# Mutating a Minibinder Against a Desulfatitalea Archease Domain

A tyrosine on a loop stood out in this binding site, which also held a patch of charged helical side chains and a pair of aspartates on strands. The target was an archease domain-containing protein from Desulfatitalea, and the binder was a helical miniprotein of 63 residues. All structures and binding outcomes here were computed predictions, not measurements.

Target sequence: MSETSQRYFRVFEHTADLGLEIFGADPQALFVNAGRALYEVLVPLEGQPPENRRRQRIEAQGEDWADLMVNWLRELLYLFNGDQQVVIAIDLESLAENALQATVTTTDFDPDQYRVEFEIKAVTYHQVIVAPYEDGWRARVIFDV

Starting binder: VSEAEIRKELIRIASELLDEYRKRVGDYSIEMKEIFRDMYKELRKMSNEELIEFIEEMLKKLQ

Initially, the binder's first helix ran past target Glu63, Tyr125 and Asp144, while its second faced target Asn71, Arg74, Glu75 and Tyr78. Each design was made from and compared with the reference, meaning the best binder up to that point.

## Design 1: I11F

When I11F was introduced, the predicted verdict was a severe impairment of binding. Binder Ile11, in the first helix, had only grazed target Glu63, Asp67 and Tyr125. Phenylalanine offered more surface, but no reliable pose emerged to explain the loss. The starting binder remained the reference.

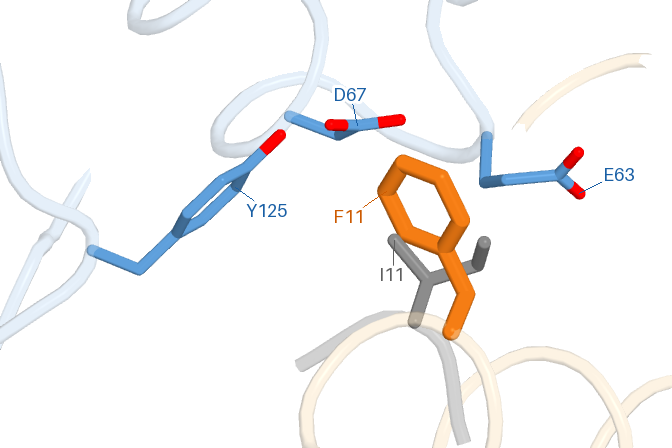
I11F near target Glu63, Asp67 and Tyr125, with the old side chain gray, the new one orange and target residues blue. Here and below, any dashes link polar atoms that lie close in one sampled model; a bond that most other predictions lack is treated as absent in the text.

## Design 2: R37Y and R44E

Our model estimated that R37Y with R44E greatly diminished binding. In the binder's second helix, Arg37 had formed a salt bridge with target Glu75 and rested on Tyr78, while Arg44 hydrogen-bonded to target Asn71. Removing two positive charges and adding a negative one plausibly clashed with this acidic surface, although the variant could not be placed confidently. Both mutations were dropped.

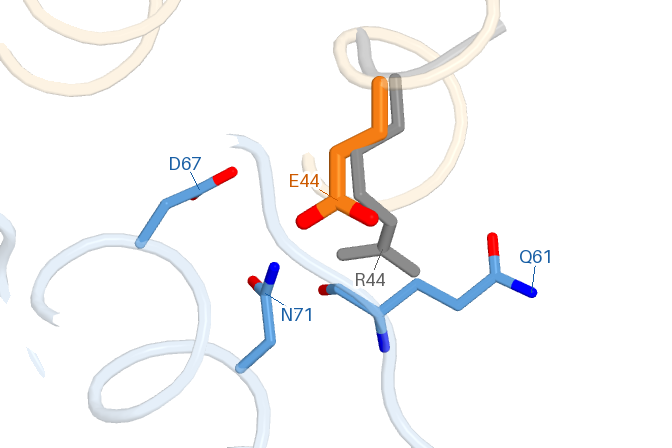
R44E laid onto the earlier design's pose, near target Gln61, Asp67 and Asn71.

## Design 3: I30V

The I30V variant's estimated affinity was close to that of the reference. Binder Ile30, in the second helix, had brushed target Asn81, and the smaller valine brushed Asn81 and Gly82. Such marginal contact apparently made the lost carbon unimportant. The reference was unchanged.

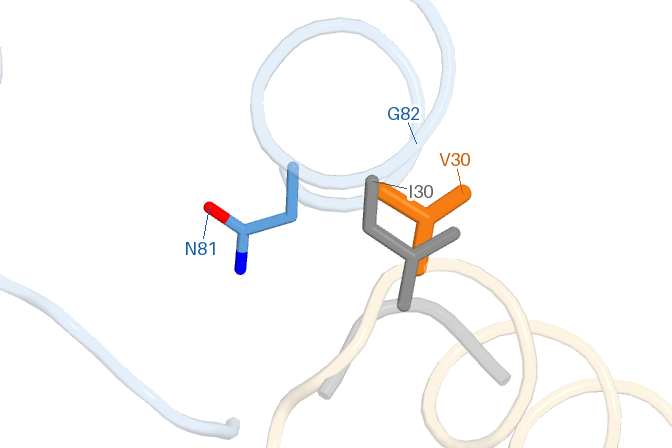
I30V beside target Asn81 and Gly82.

## Design 4: K23E and Y40L

Set against the reference, the K23E and Y40L variant was predicted to be a much weaker binder, and was discarded. Binder Lys23 had paired with target Asp17 and touched Asp144, so glutamate there would probably be repelled. Leucine also removed the ring that binder Tyr40 had laid against target Arg74. No dependable pose resulted, and either mutation could have been responsible.

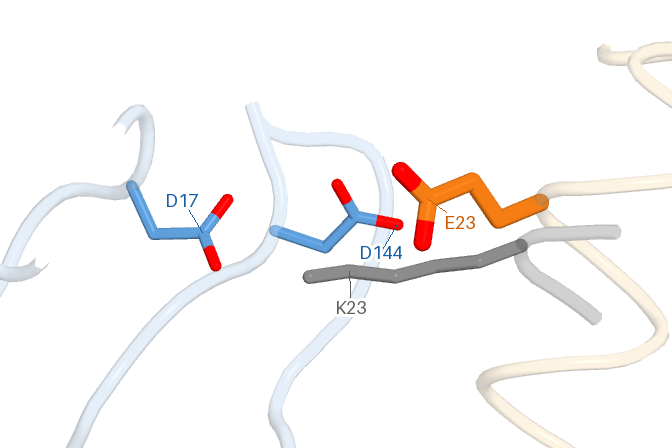
K23E near target Asp17 and Asp144.

## Design 5: I30V and K33E

With I30V and K33E introduced together, the computed verdict was improvement. In the second helix, binder Val30 now packed against target Gly82. Binder Lys33 had scarcely reached target Asn81, whereas Glu33 lay against both Asn81 and Tyr78. Target Asp144 also switched its salt bridge from binder Arg22 to Lys23.

Since I30V alone had been neutral, the gain probably came from K33E, perhaps helped by the valine. This design became the reference.

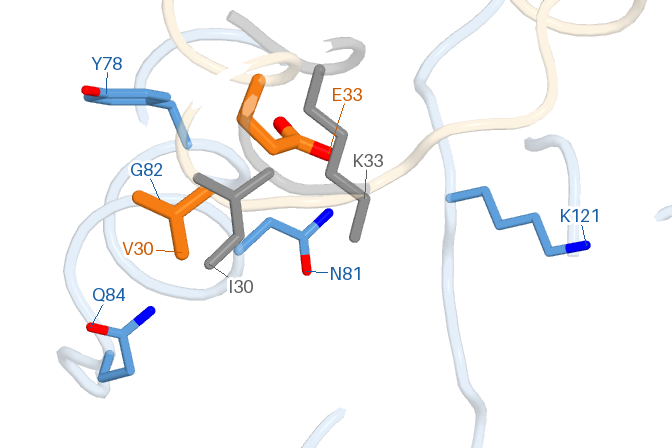
K33E and I30V near target Tyr78, Asn81, Gly82 and Lys121.

## Design 6: D19H

Our model estimated that D19H diminished binding. Binder Asp19, in the first helix, had formed a salt bridge with target Arg74, packed against Thr124 and hydrogen-bonded to the Tyr125 backbone. With histidine, the binder adopted a different pose, in which the ring hydrogen-bonded to target Asp17 and touched His126. These contacts seemingly could not replace the carboxylate's, and Asp19 was retained.

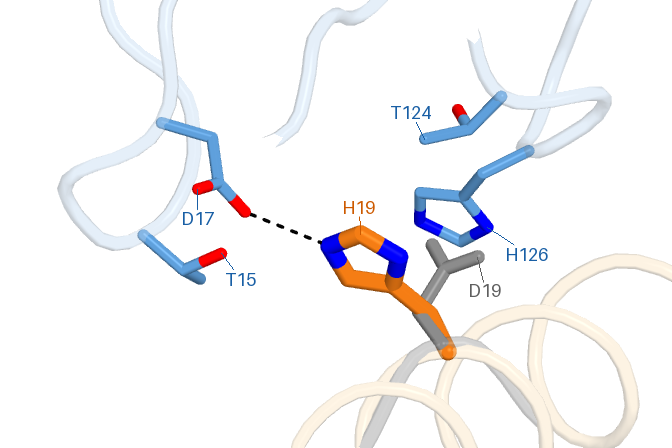
D19H with the old binder laid onto the new pose, near target Asp17, Thr124 and His126.

## Design 7: I11F

This time, the I11F variant's estimated affinity was higher than the reference's. Binder Ile11 had packed only against target Glu63, while the phenyl ring also reached Asp67 and Tyr125, plausibly filling the space better. Binder Tyr40 gained a hydrogen bond to target Arg74, although binder Lys41 lost its salt bridge with target Glu75. The mutation was kept.

Only I30V and K33E distinguished this design from the first. The contacts did not explain the reversal, but a mutation's predicted effect evidently depended on its background.

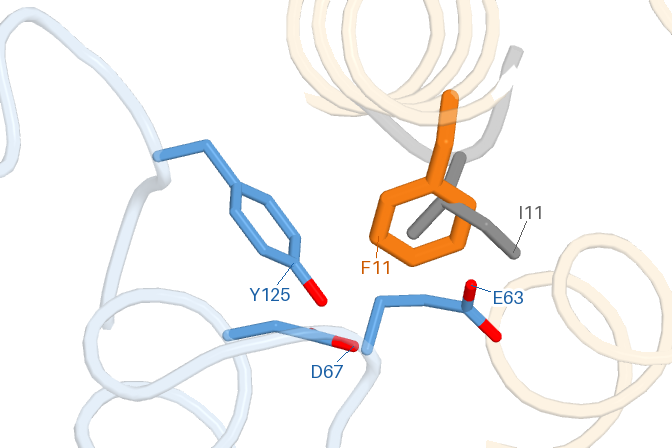
I11F among target Glu63, Asp67 and Tyr125.

## Design 8: I13R

Compared with the reference, the I13R variant was a stronger binder in the model, and replaced it. Neither side chain at this first-helix position made steady contact with the target. Elsewhere, binder Arg44 traded its hydrogen bond to target Asn71 for packing against Gln61. The contacts offered no clear explanation, though added positive charge might have suited the acidic site.

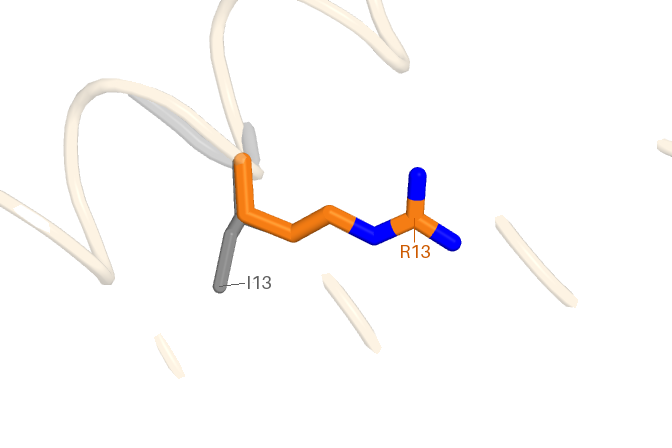
I13R, with no target residue close enough to draw.

## Design 9: S15A, V25I and E34K

When S15A, V25I and E34K were introduced, the predicted verdict was improvement. Binder Ala15 lay against target Tyr125 as serine had, with a nonpolar side chain that generally favors helices. Binder position 25 stayed out of contact. Binder Glu34 had hydrogen-bonded to target Tyr78, which Lys34 only skimmed, while binder Arg44 recovered its bond to target Asn71. No single mutation could be credited, and all three were carried forward.

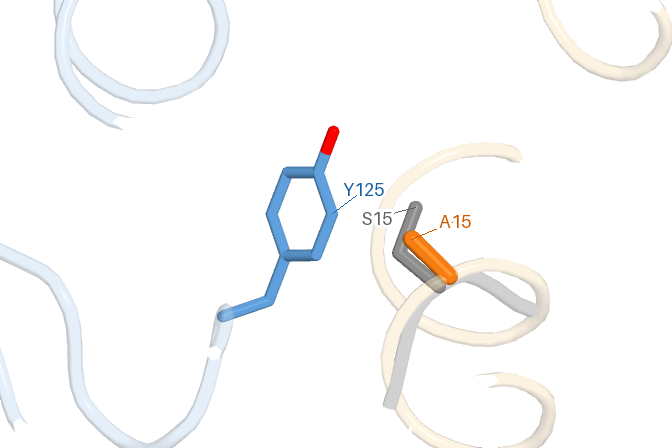
S15A beside target Tyr125.

## Design 10: N48K

Our model estimated that N48K boosted binding, so it joined the reference. In the binder's third helix, neither asparagine nor lysine engaged the target steadily. Binder Lys8 exchanged packing against target Asp64 for a hydrogen bond to the Glu63 backbone. Any benefit was presumably indirect, perhaps again through overall charge.

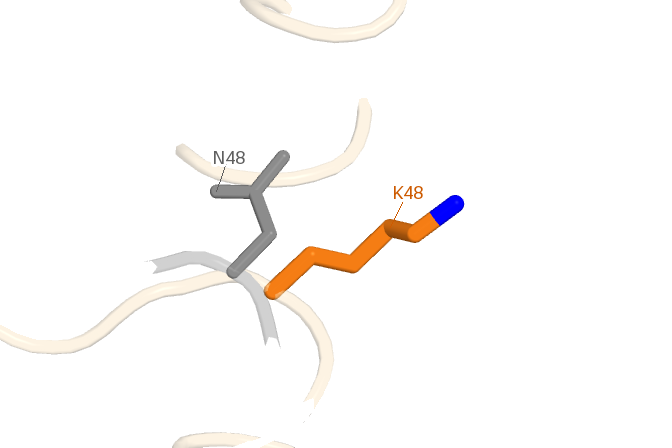
N48K, with no target residue close enough to draw.

## Design 11: D19Y

The D19Y variant's estimated affinity was far lower than the reference's, and its pose was uncertain. Like histidine, tyrosine put a bulky ring in place of the small carboxylate that linked target Arg74 and the Tyr125 backbone. Both size and lost charge probably counted against it. The mutation was rejected.

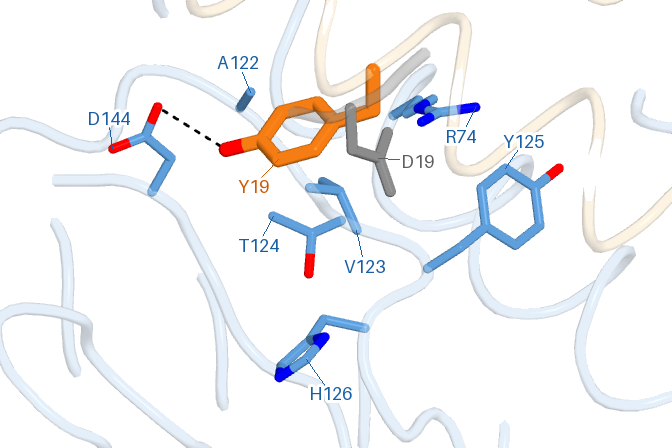
D19Y near target Arg74, Thr124, Tyr125 and His126.

## Design 12: I35K

Set against the reference, the I35K variant was predicted to be an equivalent binder. This second-helix position had no steady target contact before or after. Extra positive charge was therefore not automatically helpful, and the mutation was not adopted.

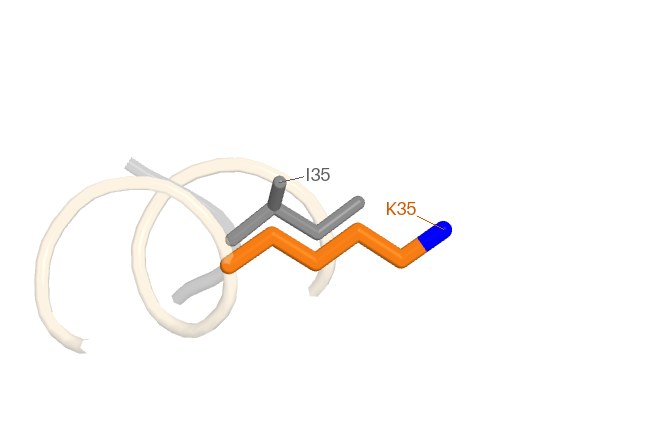
I35K, with no target residue close enough to draw.

## Design 13: D19E, K23I and R37F

With D19E, K23I and R37F, the computed verdict was severe impairment, and no trustworthy pose remained. Binder Glu19 preserved the charge facing target Arg74 but lengthened its reach. Binder Ile23 could not replace lysine's salt bridges with target Asp17 and Asp144. Nor could binder Phe37 reproduce arginine's bonds to target Glu75 and the Arg74 backbone. The separate costs were unknown, and all three were dropped.

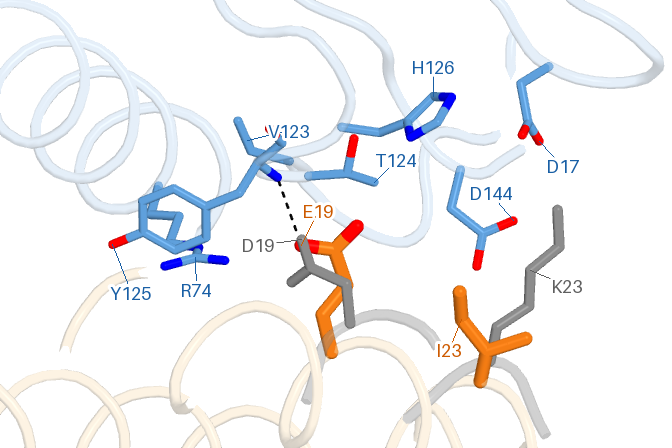
D19E and K23I near target Asp17, Arg74, Tyr125 and Asp144.

## Design 14: Y28A and E33K

Our model estimated that Y28A with E33K sharply diminished binding. From a binder loop, Tyr28 had covered target Lys121 and Ala122 and hydrogen-bonded to Asp144, whereas alanine held no steady contact. Binder Lys33 touched target Asn81 instead of Tyr78, and binder Val30 also lost its hold on that ring. Either mutation could have loosened this end of the interface, and neither was kept.

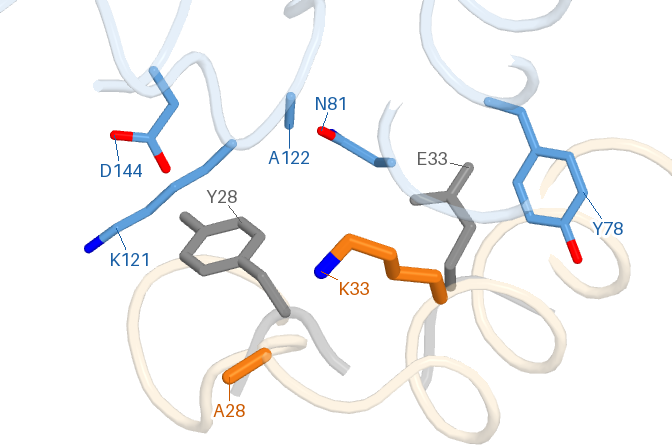
Y28A and E33K near target Tyr78, Asn81, Lys121, Ala122 and Asp144.

## Design 15: R7V

The R7V variant's estimated affinity was lower than the reference's. Early in the first helix, binder Arg7 had formed a salt bridge with target Glu63. Short, uncharged valine made no lasting contact, suggesting that this charge pair contributed. Arginine stayed.

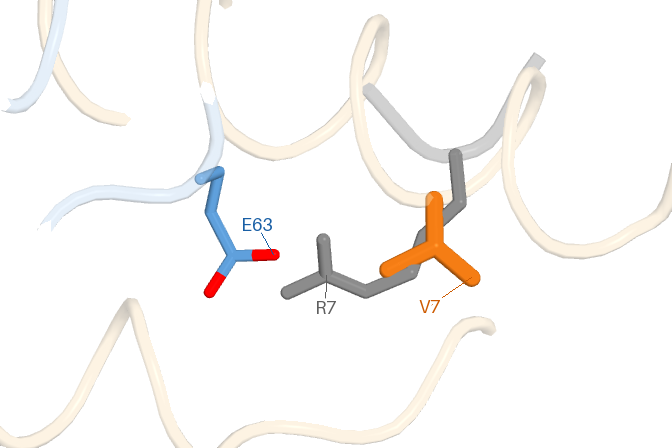
R7V beside target Glu63.

## Design 16: K8S and Y40H

Relative to the reference, the K8S and Y40H variant was a weaker binder in the model, and was set aside. Binder Ser8 lost lysine's hydrogen bond to the target Glu63 backbone and only grazed Glu63 and Asp64. Binder His40, like tyrosine, hydrogen-bonded to target Arg74 and packed against Arg74 and Tyr125. The contacts cast suspicion on K8S, but neither mutation was tested alone.

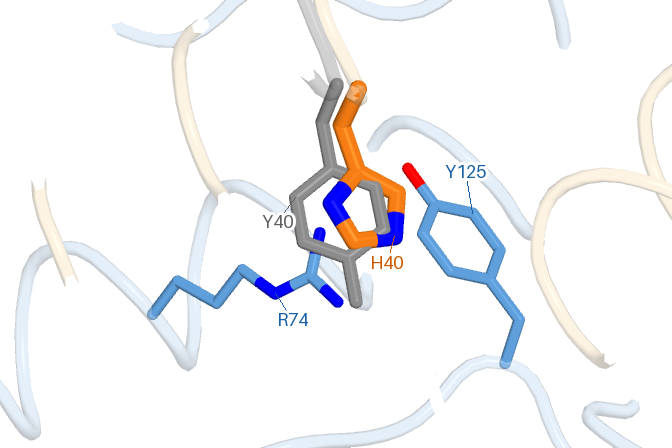
Y40H beside target Arg74 and Tyr125.

## Design 17: L59E

When L59E was introduced, the predicted verdict was essentially no change. Neither leucine nor glutamate at this third-helix position touched the target steadily. Binder Glu16 gained contact with target His126 without evident benefit, and the reference stood.

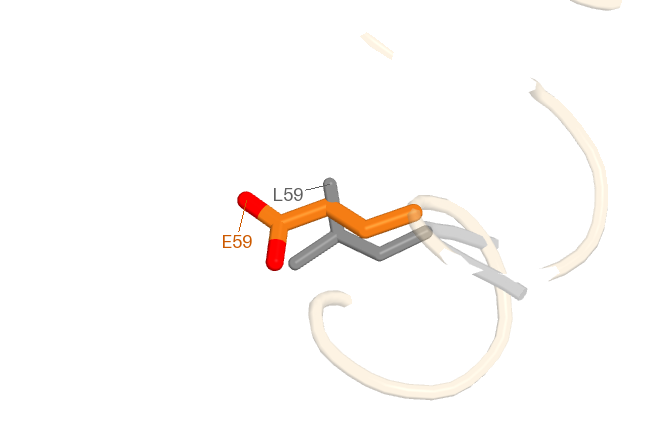
L59E, with no target residue close enough to draw.

## The resulting binder

Design 10 was the best overall, carrying I11F, I13R, S15A, V25I, I30V, K33E, E34K and N48K. It was predicted to bind far better than the starting binder, with a confidently modelled interface.

Final binder: VSEAEIRKELFRRAAELLDEYRKRIGDYSVEMEKIFRDMYKELRKMSKEELIEFIEEMLKKLQ

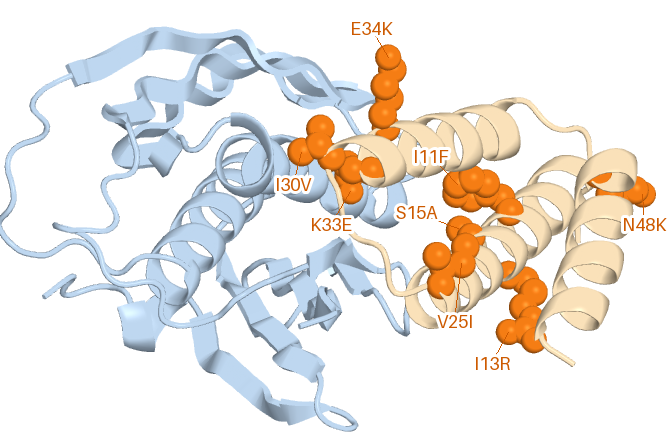
The final complex, with the target pale blue, the binder pale orange and side chains that differ from the start as orange spheres.

## What the predictions favored

At the center, the predictions favored a small, negative Asp19 on the binder, linking target Arg74 to the Tyr125 backbone. Binder Phe11, Arg12, Ala15, Glu16 and Tyr40 surrounded the target's Tyr125, although phenylalanine helped only once Val30 and Glu33 were present.

The target's acidic residues were met by long, positive binder side chains: Arg7 at Glu63, Arg12 at Asp64, Lys23 at Asp17 and Asp144, Arg37 at Glu75, and Arg44 at Asp67. Binder Lys8 added a backbone hydrogen bond. At one end, binder Tyr28 supplied a ring against target Lys121 and a hydrogen bond to Asp144, while binder Val30 and Glu33 packed against target Tyr78.

The predictions argued against rings at binder position 19 and against losing Arg7. Designs that replaced Lys8, Lys23, Tyr28, Arg37, Tyr40 or Arg44 also fared worse, but always with several mutations at once, so those preferences were less certain. Away from the interface, Arg13 and Lys48 were favored, yet Lys35 was neutral, so added charge had to be judged position by position.